The starting design is a nanobody (VHH) that sits against a YybH family protein from Bacilli, mainly through CDR3, with support from CDR1, CDR2 and the framework. All structures and binding outcomes here are predictions, with no affinity measurements behind them.

Target: MSNKYKNLDILEDYIMRINTHDFKQVNEILTKKSLFIFTDQICSTPNEIQNYFENAWIEIRDEVYAANEVRLLFEDNHTKVYTYIYEYSGYDCNDQYVKGKGKATNVFCKIDGSWKLVHEHLSSF

Starting nanobody: QVQLQESGGGLVQAGGSLRLSCAVSGITVSNAAMYWYRQAPGKQRELVAIIYKGGSIYYADSAKGRFTISRDNTKNTVYLQMDNLKPEDTAVYYCNAARFLREYWGQGTQVTVSS

The predicted pose of the binder on its target:
Amino acid sequence: MSNKYKNLDILEDYIMRINTHDFKQVNEILTKKSLFIFTDQICSTPNEIQNYFENAWIEIRDEVYAANEVRLLFEDNHTKVYTYIYEYSGYDCNDQYVKGKGKATNVFCKIDGSWKLVHEHLSSF
Amino acid sequence: QVQLQESGGGLVQAGGSLRLSCAVSGITVSNAAMYWYRQAPGKQRELVAIIYKGGSIYYADSAKGRFTISRDNTKNTVYLQMDNLKPEDTAVYYCNAARFLREYWGQGTQVTVSS
């Protein structure tokens, strides 16, 4: 399980983990202080983050999440900063196909030899 | 499904006031972040104000001191009170709701401020 993501770029790894729809997979690359600013709320604790992801997967059933137009704005040995257009598709509670997009910024830090997502900021497209 | 319907736009003289309303169905305004945007001809859409689920509020610099966002949970409606209007406030005003990555848009209401 943990080894199937070895050798992926950390952003690609994160997107792949999101698409498992299993928060345990996403949580492996978070820290206790990871901060998510979503368009509708700020999630600053592990429980708030877990609840957000799980509710989003309920709201958008069979969600496919992608990062497009990716830019690596900054990189050194311990930090990577990405911006991208996030896109999702899936089905709502009435089985209607839905899709949307927005802007994302991710900050990854290398902590104890492992890359971790420390910040995500989403905004309207 | 989810619908947002703006109203209250129109023609007003500079210095005047308007109150915009955004009537919402399909979601509860207290469970979403509610936004007002505006777009003047030939310009990019710009943020005006936000009211978050918990009631915290943000205003863009162009709106501070003149505009007030509020919501009425019993009517499931969000308002934008606009005072001391200026010709540069002329735009189509849009209501937006955001909830768990999903965004919903109204069709907009025209505000025209004459000098």
């Amino acid at each position: 399980m943990s080894n199937k993501y070895k050798n992926l770029d950390i952003l690609e790894d994160y997107i792949m983990r999101i698409n498992t729809h299993d928060f345990k997979q996403v949580n492996e690359i978070l820290t206790k202080k990871s901060l998510f600013i979503f368009t509708d709320q700020i999630c600053s604790t592990p429980n708030e983050i877990q609840n957000y992801f799980e509710n989003a997967w309920i709201e958008i059933r069979d969600e496919v999440y992608a990062a497009n137009e990716v830019r690596l704005l900054f990189e050194d040995n311990h930090t990577k900063v990405y911006t991208y257009i996030y896109e999702y598709s899936g089905y709502d509670c009435n089985d209607q196909y839905v899709k949307g997009k927005g802007k994302a910024t991710n900050v990854f830090c290398k902590i104890d030899g492992s890359w971790k997502l420390v910040h995500e900021h989403l905004s309207s497209f | 499904q989810v619908q947002l319907q703006e109203s209250g736009g129109g023609l007003v003289q500079a210095g005047g006031s308007l109150r915009l309303s955004c009537a919402v169905s399909g979601i509860t305004v207290s469970n979403a972040a509610m936004y007002w945007y505006r777009q003047a001809p030939g310009k990019q859409r710009e943020l005006v104000a936000i009211i978050y689920k918990g009631g915290s509020i943000y205003y863009a610099d162009s709106a501070k001191g003149r505009f007030t966002i509020s919501r009425d949970n019993t009517k499931n409606t969000v308002y934008l009170q606009m005072d001391n209007l200026k010709p540069e406030d002329t735009a189509v005003y849009y209501c937006n709701a955001a909830r768990f990555l999903r965004e919903y848009w109204g069709q907009g209401t025209q505000v025209t401020v004459s000098s």

Numbering runs sequentially along each chain, without an antibody scheme. Binder Ala33, Tyr35, Lys53 and Ala98 meet the target's Thr39–Gln41 stretch. Binder Phe100 lies along a target helix, Leu101 and Arg102 reach tyrosine-bearing strands, and Tyr37 and Glu103 hydrogen-bond to target Ser124. Both chains have a Tyr52.

What happens when Ala98Gly and Phe100Met are made together? Binder Ala98 touches target Thr39, while Phe100 makes a backbone hydrogen bond to target Asp40 and rests against the helix at Tyr52, Asn55, Ala56 and Glu59. Predicted binding is greatly reduced, and the variant finds no reliable placement. Lost packing or a floppier CDR3 could be responsible, but the substitutions cannot be judged separately.

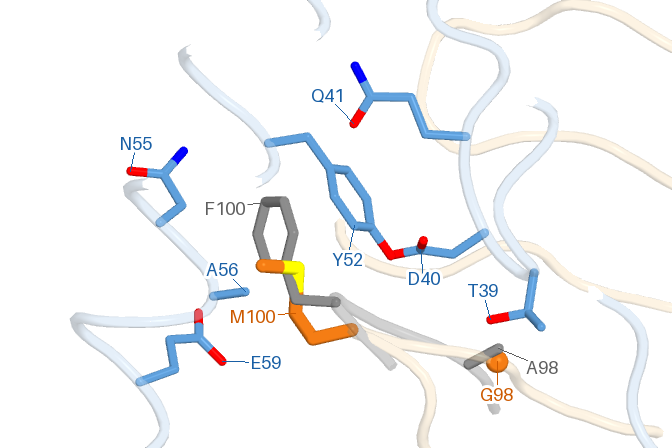
Ala98Gly and Phe100Met near target Thr39, Asp40 and Tyr52, with old side chains gray, new ones orange and target residues blue. In every panel, a dashed line is a polar contact in that particular model; some don't hold up in repeat predictions, and the text doesn't count them.

How does the starting design respond to Lys53Ile with Phe100Tyr? Binder Lys53 hydrogen-bonds to target Gln41, and Phe100 covers the helix. The modelled interface improves, making this variant the incumbent, the best design so far and the base for further substitutions. Tyr100 keeps the phenylalanine's contacts. Ile53 lies against target Asp40 and Gln41 and forms a backbone-to-backbone hydrogen bond with Asp40. Binder Tyr52 gains contact with target Ile42, although Leu101 loses its hydrogen bond to target Tyr52 and its contact with Ile60. Closer seating of CDR2 may explain the gain, but neither substitution can take sole credit.

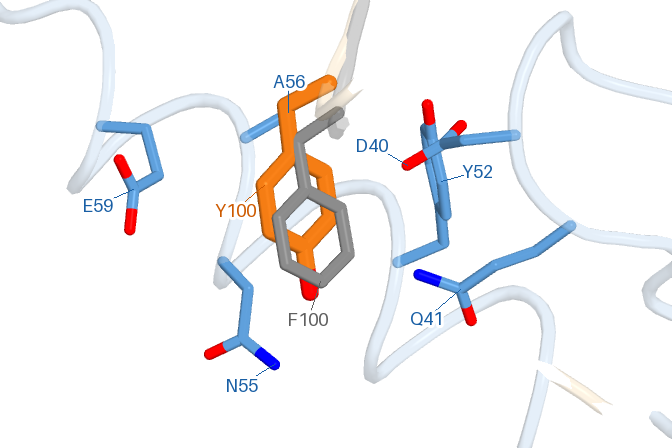
Phe100Tyr beside target Asp40, Tyr52, Asn55, Ala56 and Glu59.

What does Tyr52Ile do in CDR2? The binder's ring spans target Ile37, Asp40 and Ile42. This substitution is computed to be unfavorable. Isoleucine retains only Ile42, and binder Arg45 and Glu103 lose their hydrogen bonds to the target. A branched side chain probably covers this surface less well than a broad ring.

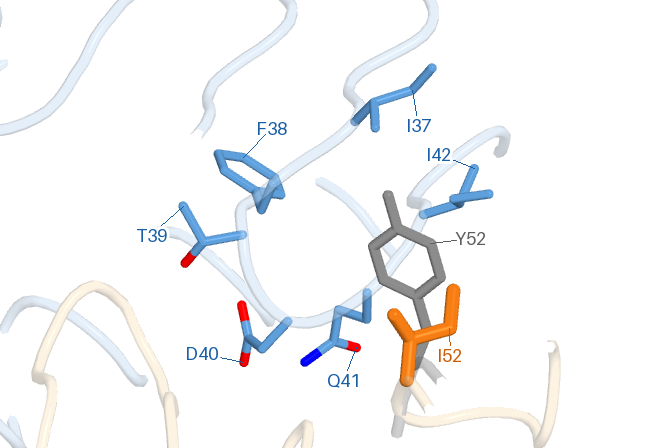
Binder Tyr52Ile facing target Ile37, Asp40 and Ile42.

How does Tyr100Gln fare? Binder Tyr100 lies over target Tyr52, Asn55, Ala56 and Glu59. The variant is expected to be a weaker binder. Glutamine keeps the backbone bond to target Asp40 but gives up Asn55 and Glu59, and a new salt bridge from binder Arg102 to Glu59 does not compensate. The helix seems to prefer an aromatic face.

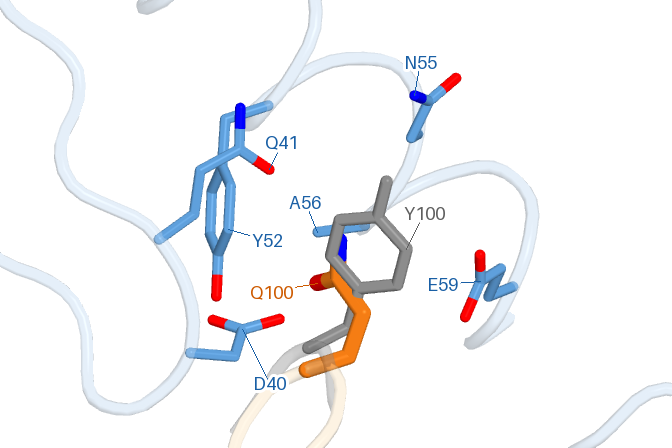
Tyr100Gln alongside target Tyr52, Asn55, Ala56 and Glu59.

What follows from Leu101Lys? Binder Leu101 sits among target Tyr65, Tyr86 and Tyr88. Predicted binding is improved, and Lys101 joins the incumbent. It keeps the tyrosine contacts, adds target Leu122 and forms a salt bridge with Glu63, while binder Arg45 loses its bond to the backbone of target Phe125. Lysine likely suits this site because its hydrocarbon stem can lie against the rings while its charged tip reaches the acid.

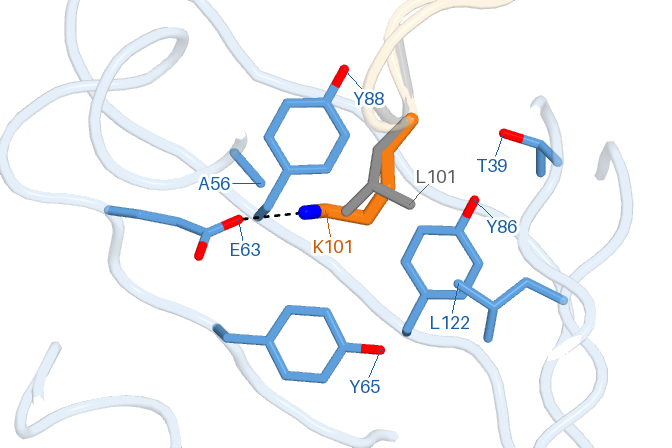
Leu101Lys among target Glu63, Tyr65, Tyr86, Tyr88 and Leu122.

What is the effect of binder Tyr52Val? In the incumbent, this tyrosine touches target Ile37, Asp40, Gln41 and Ile42. The modelled interface deteriorates sharply. Valine only grazes Asp40 and is presumably too short to reach the isoleucines.

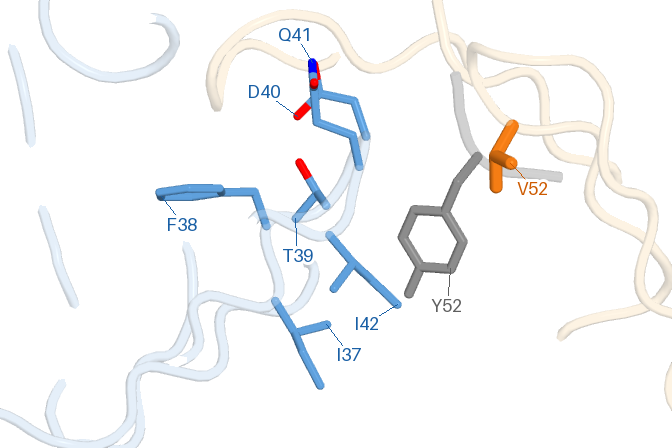
Binder Tyr52Val opposite target Ile37 through Ile42.

And Tyr52Leu, replacing the same ring over the same target patch? It is expected to reduce affinity. Leucine also makes just glancing contact with target Asp40, and binder Lys101 loses touch with target Tyr88. Hydrophobic character alone appears insufficient without the ring's reach and flat shape.

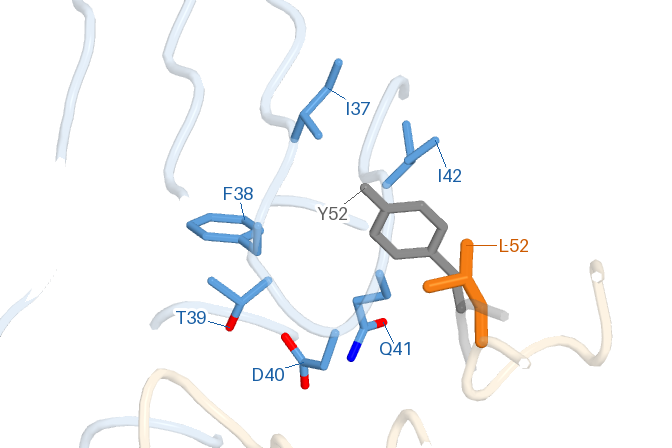
Binder Tyr52Leu near target Ile37, Asp40, Gln41 and Ile42.

What comes of Ala33Gly in CDR1? Binder Ala33 rests against target Asp40. The substitution is expected to enhance affinity and is carried forward. Glycine itself only brushes target Thr39 and Asp40, but binder Tyr35 now settles against Thr39. Binder Arg99 trades its salt bridge with target Glu59 for one with Asp40, plus a hydrogen bond to Gln41. Removing the methyl group may give neighboring residues room to fit around this target loop.

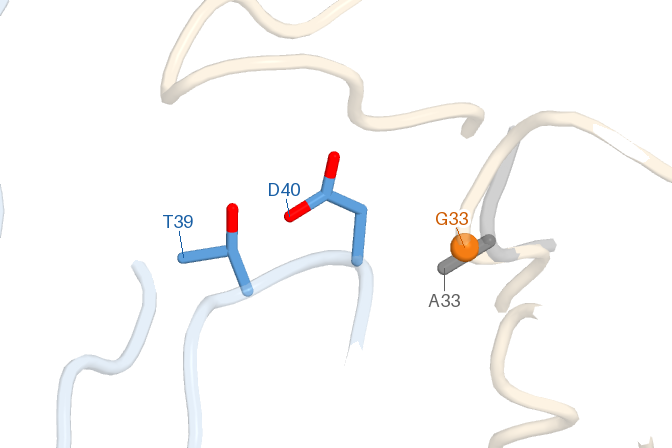
Ala33Gly next to target Thr39 and Asp40.

How does the new incumbent take Tyr52Ser? The binder tyrosine still covers target Ile37 and Asp40 through Ile42. Predicted binding is reduced severely, with no dependable bound arrangement. There are no contacts to interpret, but a small polar residue would plausibly leave the patch uncovered.

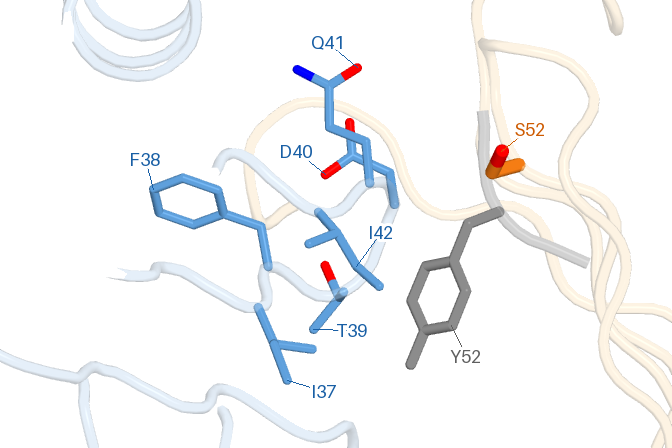
Binder Tyr52Ser with target Ile37 through Ile42.

What about Tyr35Gln? Binder Tyr35 leans on target Thr39 and hydrogen-bonds to its backbone. Predicted binding is essentially unchanged, so the incumbent stays. Glutamine preserves the hydrogen bond without the packing, suggesting that this ring is dispensable. Binder Arg99 loses its links to target Asp40 and Gln41 at no evident cost.

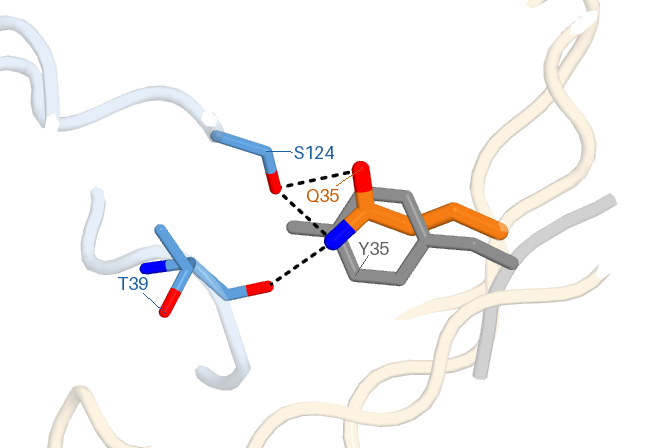
Tyr35Gln near target Thr39 and Ser124.

What do Tyr52Arg and Ile53Thr do as a pair? Both original binder residues touch target Asp40 and Gln41, and the tyrosine also reaches Ile37 and Ile42. The pair is computed to be strongly unfavorable. Arg52 keeps the ring's partners except Ile37. Thr53 loses Gln41 but adds a hydrogen bond to the Asp40 backbone. A charge beside the target's isoleucines may be costly, though this variant alone cannot apportion the loss.

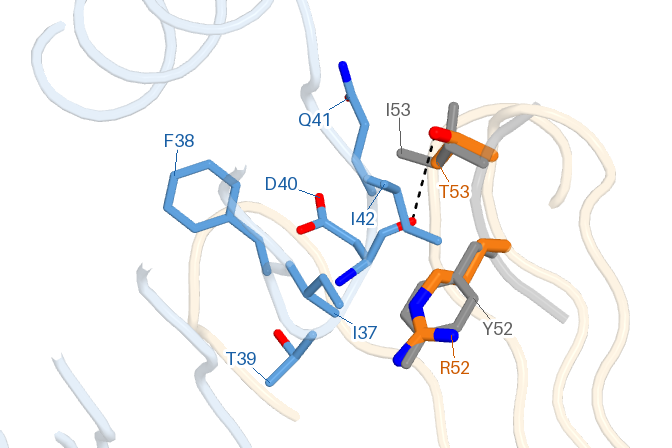
Binder Tyr52Arg and Ile53Thr facing target Ile37 through Ile42.

Where does combining Gly33Lys with Arg99Ser lead? Binder Gly33 lightly meets target Thr39 and Asp40, while Arg99 bonds to Asp40 and Gln41. The variant is expected to be a much weaker binder and has no convincing docked position. Crowding by lysine, loss of arginine's interactions, or both could be the cause.

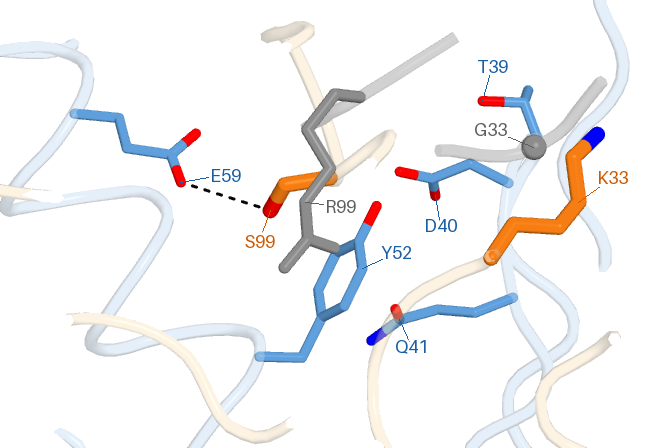
Gly33Lys and Arg99Ser around target Thr39, Asp40, Gln41 and Glu59.

What does Ile53Thr do alone? Binder Ile53 contacts target Gln41 and pairs its backbone with that of Asp40. Predicted binding stays about level, and isoleucine is retained. Threonine keeps the backbone bond and Asp40 contact but loses Gln41, while binder Arg99 returns to target Glu59. This tolerance points to Tyr52Arg as the main liability in the earlier pair.

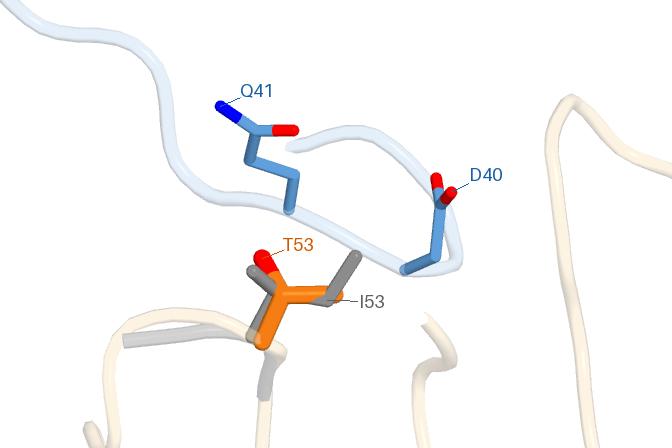
Ile53Thr beside target Asp40 and Gln41.

How do Tyr35Pro and Tyr52Phe work out together? Binder Tyr35 bonds to the target's Thr39 backbone, and binder Tyr52 covers the Ile37–Ile42 patch. The modelled interface deteriorates. Phenylalanine preserves the ring's contacts, whereas proline makes no lasting contact with the target. Proline, which cannot donate a hydrogen bond and may distort the binder's strand, is the likelier cause, but it is not tested alone.

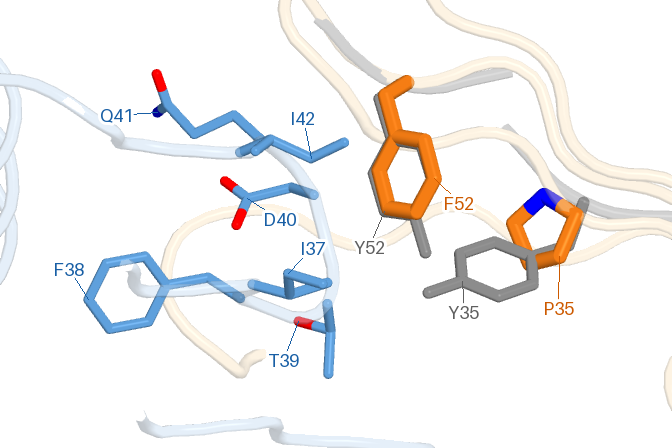
Binder Tyr35Pro and Tyr52Phe near target Ile37, Thr39, Asp40 and Ile42.

What results from Tyr52Asn, which puts an amide where the binder's ring meets target Ile37, Asp40, Gln41 and Ile42? It is expected to reduce affinity substantially. Asparagine merely skims target Thr39 and Asp40, and binder Tyr35 no longer presses against Thr39. A short polar group again seems poorly matched to the isoleucines.

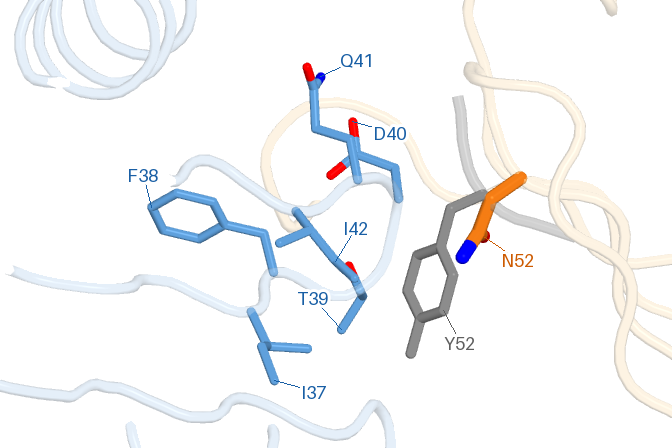
Binder Tyr52Asn opposite target Ile37, Thr39, Asp40 and Ile42.

What changes with Ala98Arg and Arg102Tyr? Binder Ala98 touches target Thr39, and Arg102 stretches across target Ile60, Tyr88 and Val98. Predicted binding is reduced. Arg98 keeps Thr39 and gains a hydrogen bond to target Ser124, but Tyr102 holds only Ile60, and binder Lys101 loses target Leu122. The lost packing may outweigh the added bonding, though neither substitution is isolated.

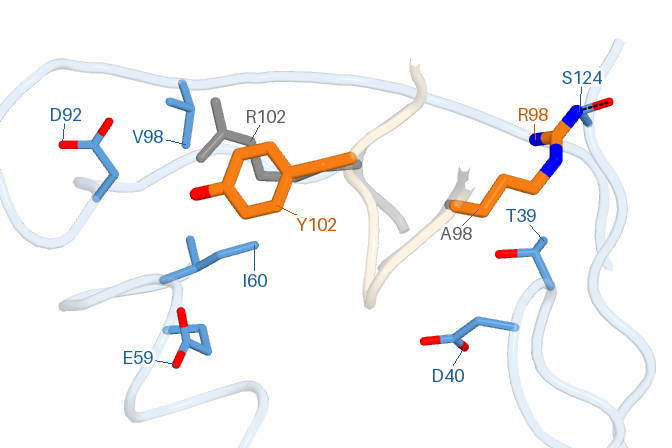
Ala98Arg and Arg102Tyr with target Thr39, Ile60, Val98 and Ser124.

How does Ser56Val compare with the incumbent? Binder Ser56 makes faint contact with target Ile42. Predicted binding is about the same, and the substitution is not kept. Valine sits more fully against Ile42, while binder Arg99 lets go of target Asp40 and Gln41. Extra contact at this edge apparently brings little net benefit.

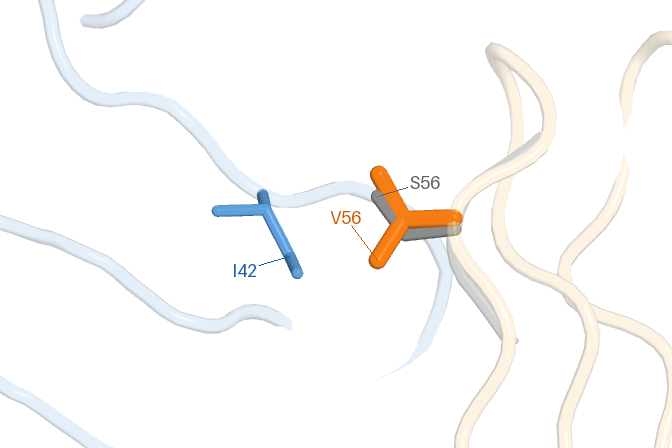
Ser56Val next to target Ile42.

What does Gly33Arg bring, where the binder's glycine just brushes target Thr39 and Asp40? It is computed to be highly unfavorable, and no trustworthy complex emerges. Although an acidic partner lies nearby, there is probably too little room for a long side chain, consistent with the earlier variant carrying lysine here.

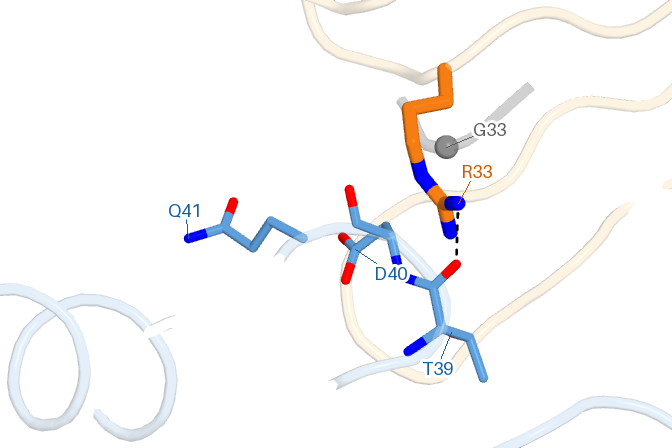
Gly33Arg beside target Thr39, Asp40 and Gln41.

How does Arg102Asn affect the design? Binder Arg102 lies across target Ile60, Tyr88 and Val98. The variant is expected to be a weaker binder. Asparagine and the backbone of binder Lys101 gain hydrogen bonds to Tyr88, but the arginine's packing is gone. Its long side chain seems to be valuable for the surface it covers.

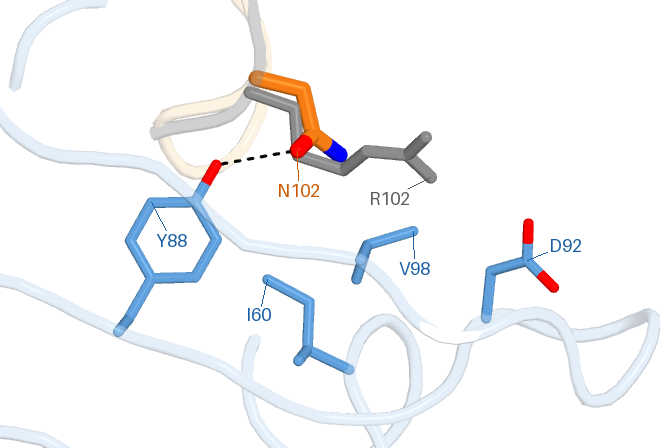
Arg102Asn near target Ile60, Tyr88 and Val98.

The best design overall carries Ala33Gly, Lys53Ile, Phe100Tyr and Leu101Lys. Its predicted binding is greatly improved over the start, and its interface is modelled with confidence.

Final nanobody: QVQLQESGGGLVQAGGSLRLSCAVSGITVSNAGMYWYRQAPGKQRELVAIIYIGGSIYYADSAKGRFTISRDNTKNTVYLQMDNLKPEDTAVYYCNAARYKREYWGQGTQVTVSS

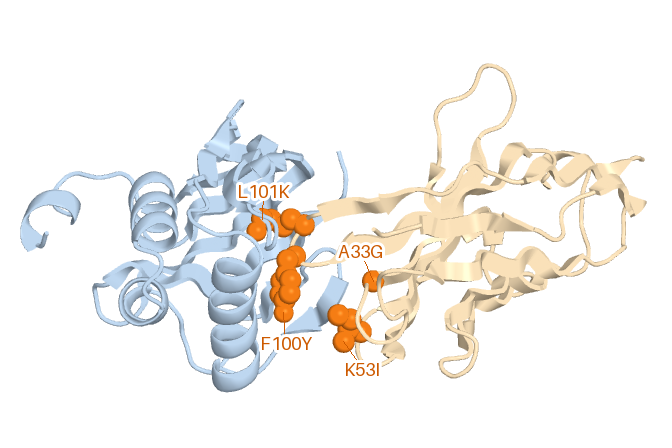
The whole final complex, with the target pale blue, the binder pale orange and side chains that differ from the start as orange spheres.

The predictions favor a binder that fits closely around the target's Ile37–Ile42 segment while CDR3 covers the helix and nearby tyrosines. They favor aromatic rings at binder positions 52 and 100, lysine at 101 to lie among the tyrosines and reach target Glu63, and a long side chain such as arginine at 102. Binder position 33 does best with glycine. Positions 35 and 53 tolerate glutamine and threonine respectively, which preserve their hydrogen bonds to the target backbone. The predictions argue against bulk at binder position 33, non-aromatic residues at 52, probably proline at 35, and trading broad packing for hydrogen bonds at 102.